The target is a Fis family transcriptional regulator from an unclassified Pyrobaculum, possibly one domain of it.

Target sequence: MRRRGVVKFVRRVGAVLAEQVAHYFGIPVEEARRLLDELVEKGEVRAVEIAGLKFYFVDPKEAAEVILGSVKPN

Starting nanobody, numbered sequentially like the target: EVQLVESGGGLVEAGGSLRLSCVASGLTFSDADIAWFRQVPGQEREFVSHISSRGGRTYYADSVKGRFTISRDNAKNAMYLQMNELKPDDTAVYYCAALGEVPGPSGRPELRLFWGQGTQVTVSS

Here is the predicted structure of the unmutated complex.
Amino acid sequence: MRRRGVVKFVRRVGAVLAEQVAHYFGIPVEEARRLLDELVEKGEVRAVEIAGLKFYFVDPKEAAEVILGSVKPN
Amino acid sequence: EVQLVESGGGLVEAGGSLRLSCVASGLTFSDADIAWFRQVPGQEREFVSHISSRGGRTYYADSVKGRFTISRDNAKNAMYLQMNELKPDDTAVYYCAALGEVPGPSGRPELRLFWGQGTQVTVSS
Repeated sequence: MRRRGVVKFVRRVGAVLAEQVAHYFGIPVEEARRLLDELVEKGEVRAVEIAGLKFYFVDPKEAAEVILGSVKPN
Repeated sequence: EVQLVESGGGLVEAGGSLRLSCVASGLTFSDADIAWFRQVPGQEREFVSHISSRGGRTYYADSVKGRFTISRDNAKNAMYLQMNELKPDDTAVYYCAALGEVPGPSGRPELRLFWGQGTQVTVSS
């Protein structure tokens, strides 16, 4: 049940870090990361590492726009 | 292999104009988000402009709004930055960047960020 809320949040934002999920749902970052990684294993969410940050997303086109607008190069 | 190649940099007097080009190969350009960044040696790269693949939305840093215009030509796998009313503070190496999907090691799509080599823009007073 919490997984559906996390997927909706990821889709609404476009792309998220585990820290953002942790903050939004009021849970430890380690718990948020484990939940997101489980969703990736189940194919409900995708992940990518860019500039040392792990982004979680559903739609790659929405994710690209968010990631490019928020990532500092180097 | 993905390659981004910038061109059009050079030396120009303040108040002048330059047009930068970025030509891409090795990815589906029309599906990629494309951006320009710039960097002065010893400083972090600075966002300049972004044009999305979805809906063609454009974004500009406040320092360049009204002077710079980003555009893309998907048929030529190219993006452009028209730079007008150039100022000495615009002096930097300009990089194009692309964020798009390519086949990963498993053959499944992966979203990746690619950078060009950079082109020098120098604005003299």

Every structure and change in binding described here is a computed prediction, not a measurement.

The first step makes two swaps in the binder: isoleucine 34 to leucine in CDR1 and serine 53 to aspartate in CDR2. The old residues only graze the target's Leu68 and Lys61, respectively. The pair is predicted to be deleterious, so the starting design remains the baseline. The model cannot place the variant reliably, and such faint original contacts do not explain why.

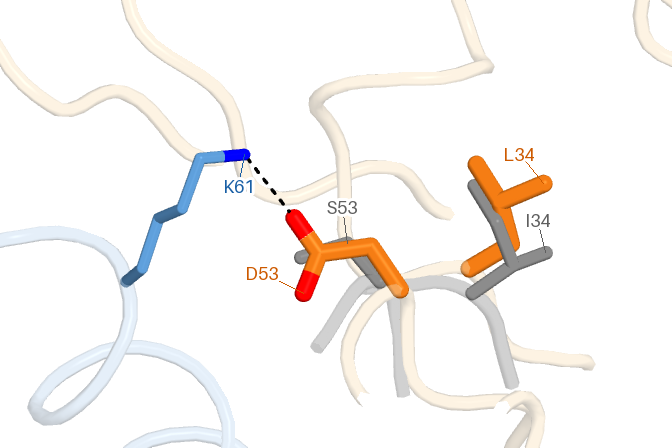
Serine 53 to aspartate and isoleucine 34 to leucine with target Lys61, showing old side chains in gray, new ones in orange and target residues in blue. These views use one predicted model apiece and draw its polar contacts as dashes; the text counts only contacts that most of the models share.

Next come glycine 55 to glutamate in CDR2 and leucine 99 to valine in CDR3. Gly55 has no lasting contact, while Leu99 rests against target Ile50, Ala64, Ile67 and Leu68. This variant is superior by the score and becomes the baseline. Glu55 stays clear of the target, and Val99 keeps the three helix contacts but gives up Ile50. Binder Leu113 gains target Val71, while binder Asp31 loosens from target Lys61 and binder Asp33 loses a hydrogen bond to the backbone of target Glu65. A smaller side chain may seat better against the helix, though Glu55 could also contribute.

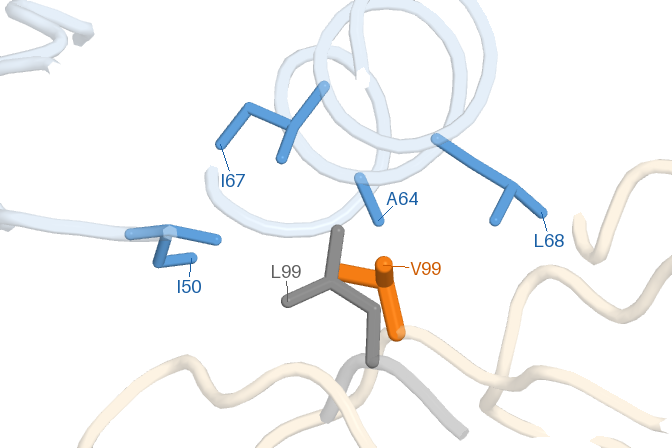
Leucine 99 to valine, with target Ile50, Ala64, Ile67 and Leu68.

Within CDR3, the following step takes glutamate 101 to valine and proline 109 to isoleucine. Glu101 forms a salt bridge with target Arg46 and leans on target Pro60, and the backbone of Pro109 hydrogen-bonds to the same arginine. By the model, the variant is far less likely to bind, and it is dropped. No dependable pose emerges. Valine cannot pair with a positive charge, and removing proline may loosen the loop, so both links to Arg46 are probably at risk.

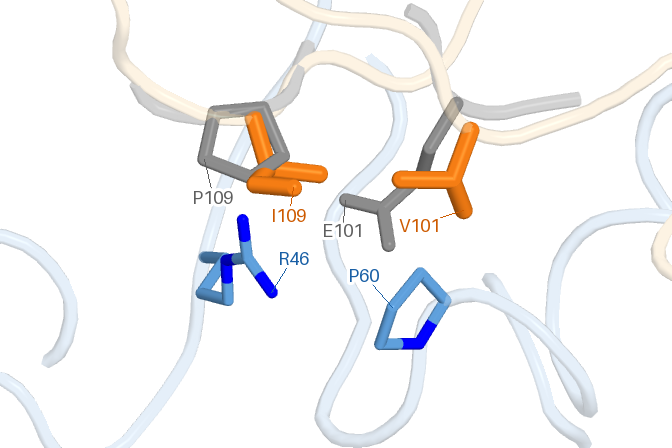
Glutamate 101 to valine and proline 109 to isoleucine, with target Arg46 and Pro60.

Alanine 35 to leucine in CDR1 is tried with leucine 111 to phenylalanine in CDR3. Ala35 touches target Leu68, and Leu111 lies against target Phe57 and Ala64. The predicted effect is strongly deleterious, and the baseline stands. The complex can no longer be modelled with confidence. Both swaps add bulk where surfaces already meet, which suggests crowding at one or both sites.

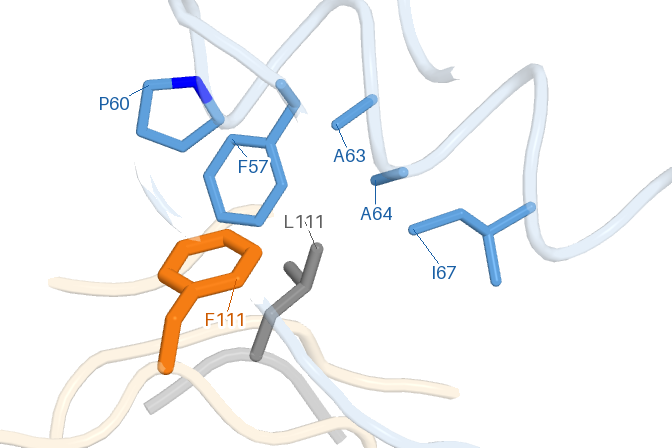
Leucine 111 to phenylalanine, with target Phe57, Pro60, Ala63, Ala64 and Ile67.

Now the swaps are aspartate 33 to glutamate in CDR1 and leucine 113 to isoleucine in CDR3. Asp33 touches target Ala64 and Glu65, close to the latter's like charge, and Leu113 touches target Ile50 and Val71. The result is inferior by the score and is not kept. Both new residues retain those partners, but binder Arg57 loses its salt bridge to target Glu65 and binder Arg54 leaves target Lys61. Contact with target Pro73 passes from binder Glu44 to Trp115. The longer acid may disturb the arrangement around Glu65.

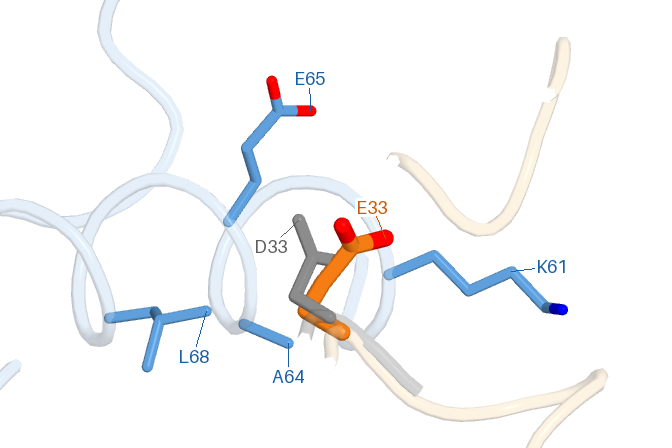
Aspartate 33 to glutamate, with target Lys61, Ala64, Glu65 and Leu68.

In CDR2, the next step changes serine 52 to threonine and arginine 54 to lysine. Ser52 only brushes target Glu65, and Arg54 lies along target Lys61 and Glu62. Together the swaps are predicted to be beneficial, giving a new baseline. Thr52 sits against Glu65, Lys54 forms a salt bridge with Glu62, and binder Asp33 no longer holds its charge close to that of Glu65. An extra methyl group and better charge pairing plausibly suit this acidic stretch of helix.

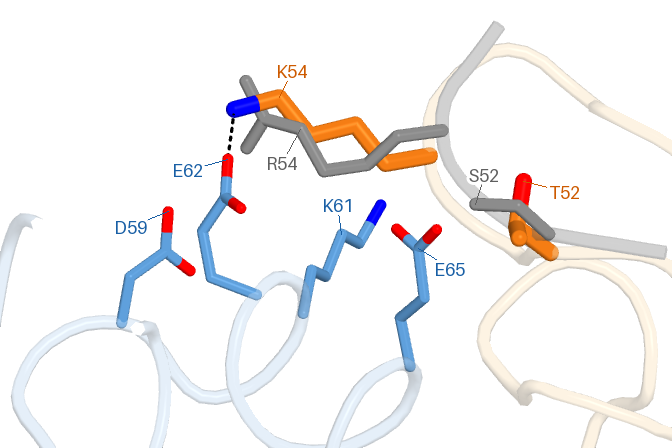
Arginine 54 to lysine and serine 52 to threonine, with target Asp59, Lys61, Glu62 and Glu65.

Valine 99 to leucine is then paired with glutamate 110 to aspartate, both in CDR3. Val99 contacts target Ala64, Ile67 and Leu68, while Glu110 just reaches target Arg46. The model makes this variant much less likely to bind, and it is set aside. Its position on the target is uncertain. Leucine was accommodated in the starting design, so either it fits the altered interface poorly or the shorter acid is costly.

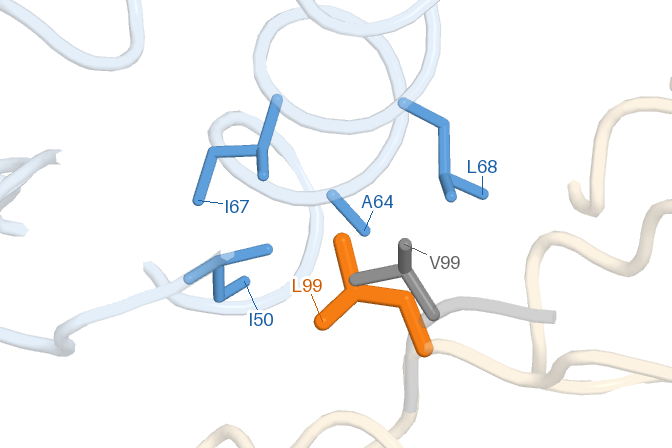
Valine 99 to leucine, with target Ile50, Ala64, Ile67 and Leu68.

Another step shortens two side chains: threonine 52 to serine and glutamate 101 to aspartate. Thr52 rests on target Glu65, and Glu101 engages target Arg46 and Pro60. By the score this pair is inferior, leaving the baseline in place. Asp101 keeps both partners and Ser52 even hydrogen-bonds to Glu65, with added contacts from binder Phe37 to target Pro73 and binder Lys54 to target Glu62. However, the salt bridge from binder Arg57 to Glu65 disappears, a loss that may outweigh these gains.

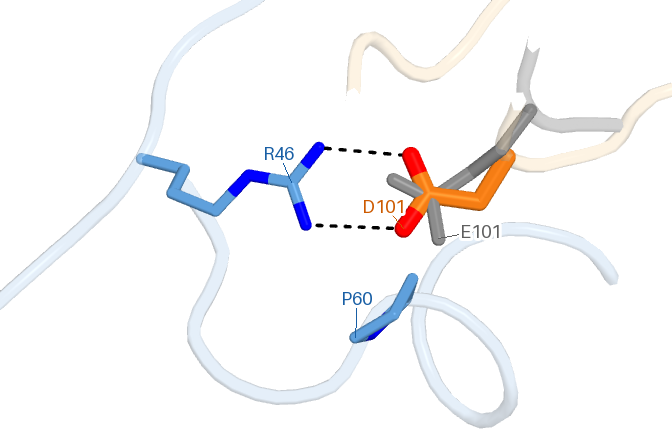
Glutamate 101 to aspartate, with target Arg46 and Pro60.

Arginine 57 to tyrosine in CDR2 comes with valine 99 to isoleucine. Arg57 supplies that salt bridge to target Glu65, and Val99 meets target Ala64, Ile67 and Leu68. The change is predicted to be deleterious and is discarded. The binder adopts a different pose, with Tyr57 against target Phe9, Val13 and Tyr24, and Ile99 retaining only Leu68. The arginine's charge may have helped fix the original orientation.

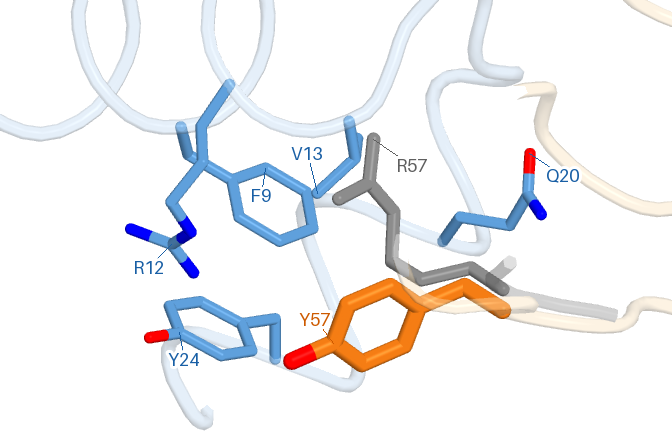
Arginine 57 to tyrosine, with the old binder laid onto the new pose and target Phe9, Arg12, Val13, Gln20 and Tyr24 drawn.

The next swaps are aspartate 31 to tyrosine in CDR1 and threonine 52 to glycine. Asp31 skims target Lys61, and Thr52 lies against target Glu65. Binding is far less likely by the model, so neither is kept. No trustworthy complex is found. Glycine removes the side chain facing Glu65 and may make CDR2 more flexible, but the bulky tyrosine could also be responsible.

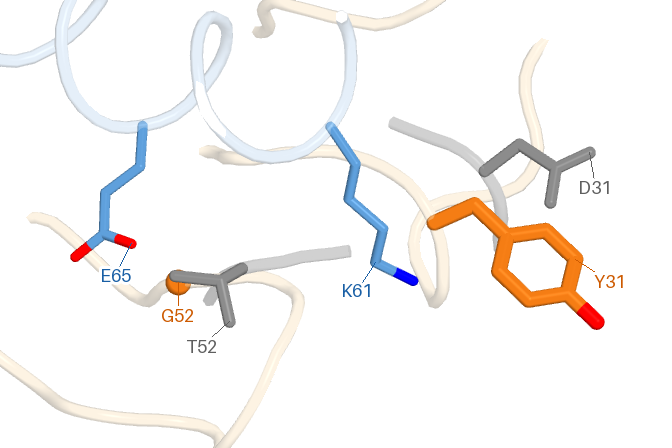
Aspartate 31 to tyrosine and threonine 52 to glycine, with target Lys61 and Glu65.

Lysine 54 to serine is now combined with valine 99 to leucine. Lys54 pairs with target Glu62, and Val99 sits on target Ala64, Ile67 and Leu68. This variant is greatly inferior by the score, and the baseline holds. Again the model settles on no clear pose. Serine cannot make the salt bridge, and a second setback involving Leu99 suggests, without isolating the cause, that valine fits better.

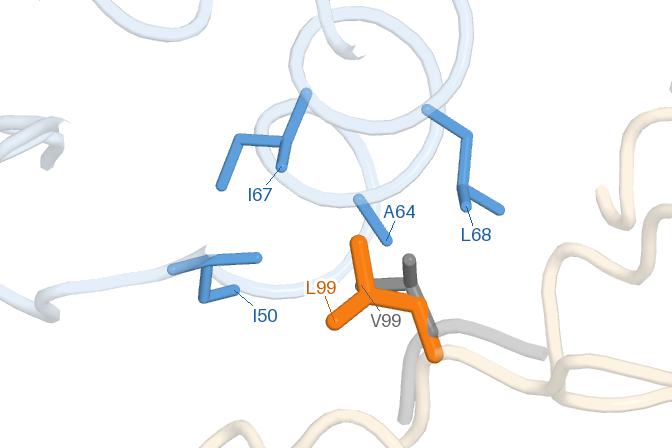
Valine 99 to leucine, with target Ile50, Ala64, Ile67 and Leu68.

The following step takes threonine 58 to isoleucine in CDR2 and arginine 112 to asparagine in CDR3. Thr58 makes no regular contact, and Arg112 lightly touches target Ile50. The model finds the variant more likely to bind, and it becomes the baseline. Ile58 stays off the target and Asn112 still only grazes Ile50. Elsewhere, binder Ser53 settles against target Lys61 and binder Lys54 against target Glu62. The benefit may be indirect, through the positioning of the loops.

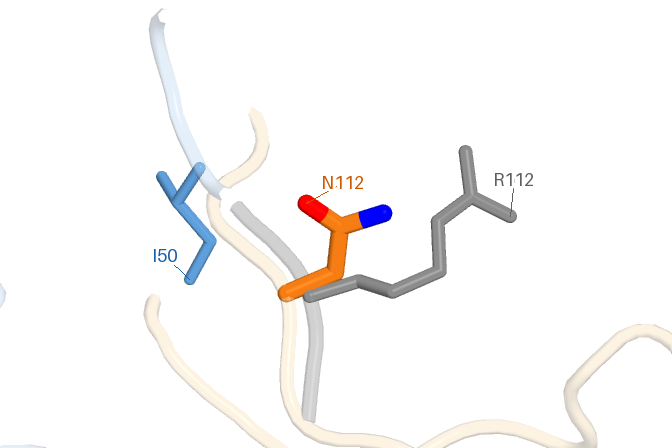
Arginine 112 to asparagine, with target Ile50.

Alanine 32 to serine in CDR1 accompanies proline 105 to serine in CDR3. Neither old residue consistently touches the target. The pair is predicted to be neutral and is not adopted. Neither serine engages the target either, which probably explains the tolerance.

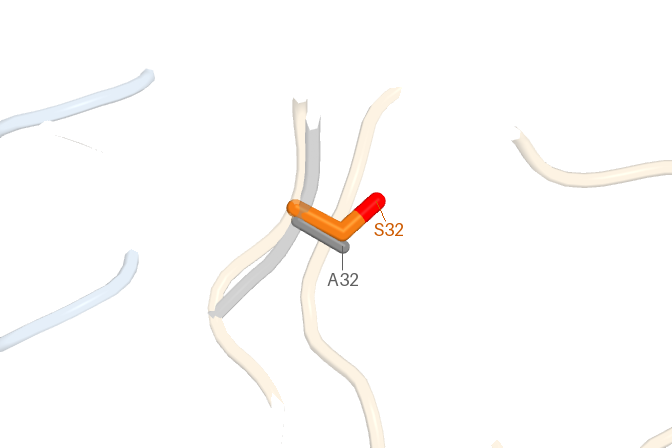
Alanine 32 to serine, with no target residue near enough to draw.

Proline 105 to serine is tried again, now with glycine 104 to threonine. Both old residues lie away from the interface. The variant is about level by the score, so the baseline is unchanged. The new residues make no stable contact, and although binder Arg108 comes near the like charge of target Arg46, this part of CDR3 appears forgiving.

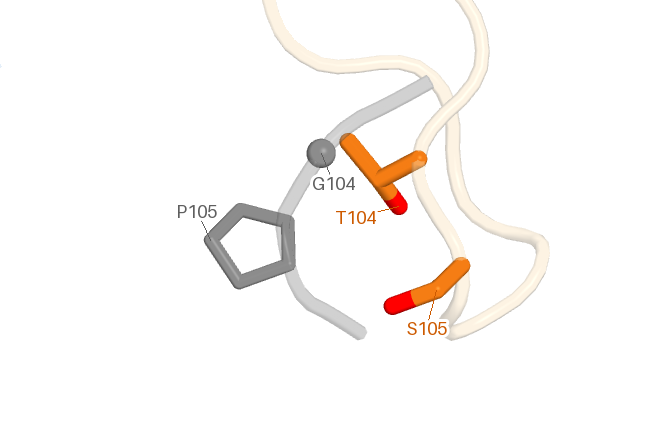
Glycine 104 to threonine and proline 105 to serine, with the old binder laid onto the new pose and no target residue near enough to draw.

Next are aspartate 31 to tryptophan and asparagine 112 to glutamine. The old residues make glancing contacts with target Lys61 and Ile50, respectively. The prediction is deleterious, and the swaps are left behind. Trp31 finds no firm partner, while Gln112 still only skims Ile50. Losing an acid near Lys61 may matter, but these slight contacts explain little.

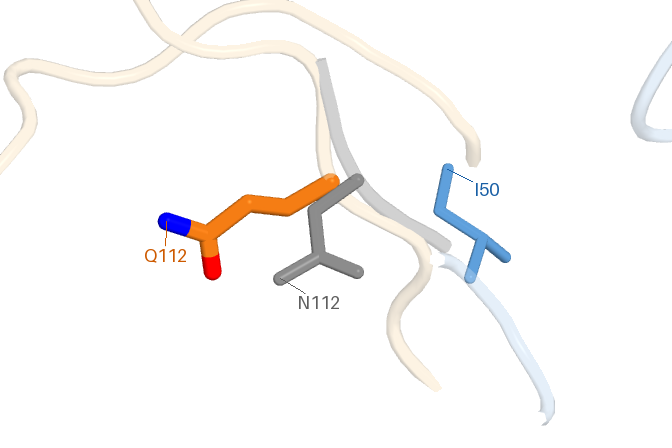
Asparagine 112 to glutamine, with target Ile50.

Isoleucine 34 to leucine returns alongside tyrosine 59 to leucine in CDR2. Ile34 brushes target Leu68, and Tyr59 hydrogen-bonds to target Glu65. Far inferior by the score, the variant is not carried forward. Leu34 keeps the faint contact, but Leu59 does not engage the target. Three other links go: binder Phe37 to target Leu68, binder Ser53 to target Lys61, and a salt bridge from binder Lys54 to target Asp59. The missing hydroxyl is a plausible cause, though Leu34 has now appeared in two setbacks.

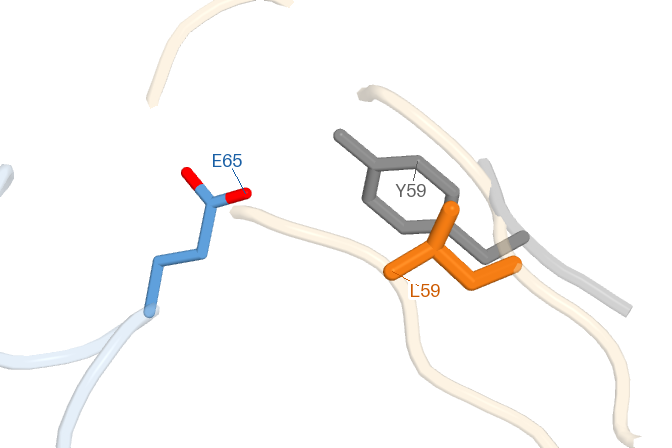
Tyrosine 59 to leucine, with target Glu65.

Tyrosine 59 to histidine is then joined by glutamate 101 to isoleucine. Tyr59 donates its hydrogen bond to target Glu65, and Glu101 meets target Arg46 and Pro60. These swaps are predicted to be highly deleterious, and the baseline stays. The model offers no reliable placement. Histidine may be too short to reach Glu65, and isoleucine, like valine earlier, cannot form a salt bridge with Arg46.

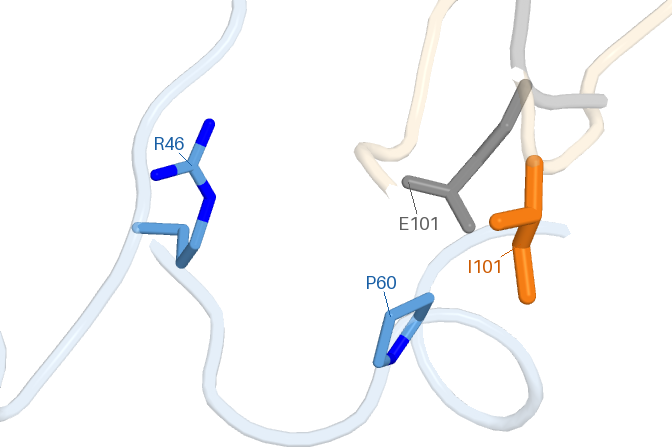
Glutamate 101 to isoleucine, with target Arg46 and Pro60.

Aspartate 33 to methionine is tested with glutamate 110 to aspartate. Asp33 sits against target Ala64 and Glu65, and Glu110 is at the edge of target Arg46. The variant is much less likely to bind by the model and is dropped. Its pose is unresolved. Methionine may be too long for this spot, as glutamate may have been, but Asp110 also featured in an earlier large setback.

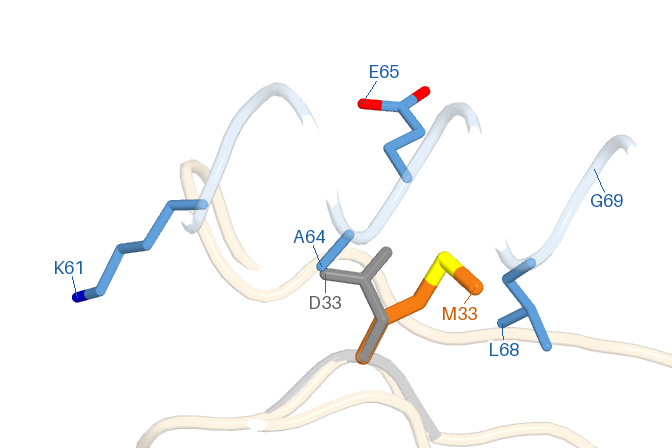
Aspartate 33 to methionine, with the variant laid onto the earlier pose and target Lys61, Ala64, Glu65, Leu68 and Gly69 drawn.

The best design carries serine 52 to threonine, arginine 54 to lysine, glycine 55 to glutamate, threonine 58 to isoleucine, leucine 99 to valine and arginine 112 to asparagine. It is far superior to the start by the score, and its predicted interface is moderately confident.

Final sequence: EVQLVESGGGLVEAGGSLRLSCVASGLTFSDADIAWFRQVPGQEREFVSHITSKEGRIYYADSVKGRFTISRDNAKNAMYLQMNELKPDDTAVYYCAAVGEVPGPSGRPELNLFWGQGTQVTVSS

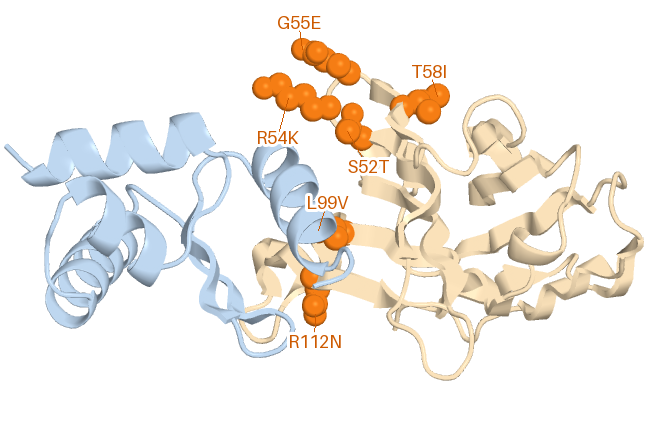
The whole final complex, with the target in pale blue, the binder in pale orange and side chains that differ from the start as orange spheres.

For this target, the predictions favor compact hydrophobic residues against the helical patch of Ala64, Ile67 and Leu68, supplied by binder Val99 and Ala35. Around them, binder Leu111 covers target Phe57, binder Leu113 meets target Ile50 and Val71, and the framework's Phe37 and Phe47 rest on target Lys72.

The polar preferences are equally specific. Target Glu65 is best served in the models by a positive charge from binder Arg57, a hydrogen bond from binder Tyr59 and close contact with binder Thr52 and His50. Target Asp59 and Glu62 pair with binder Lys54. Target Arg46 takes an acid at binder position 101, preferably glutamate, and a backbone hydrogen bond from binder Pro109.

Because the swaps came in pairs, individual effects remain inferences. Still, the predictions argue against removing these polar partners, enlarging binder residues 33, 35, 99 or 111, or placing aromatic rings at 31. Even the conservative Leu34 and Asp110 appear only in poorer variants, whereas binder positions 32, 104 and 105 tolerate the small polar swaps tried.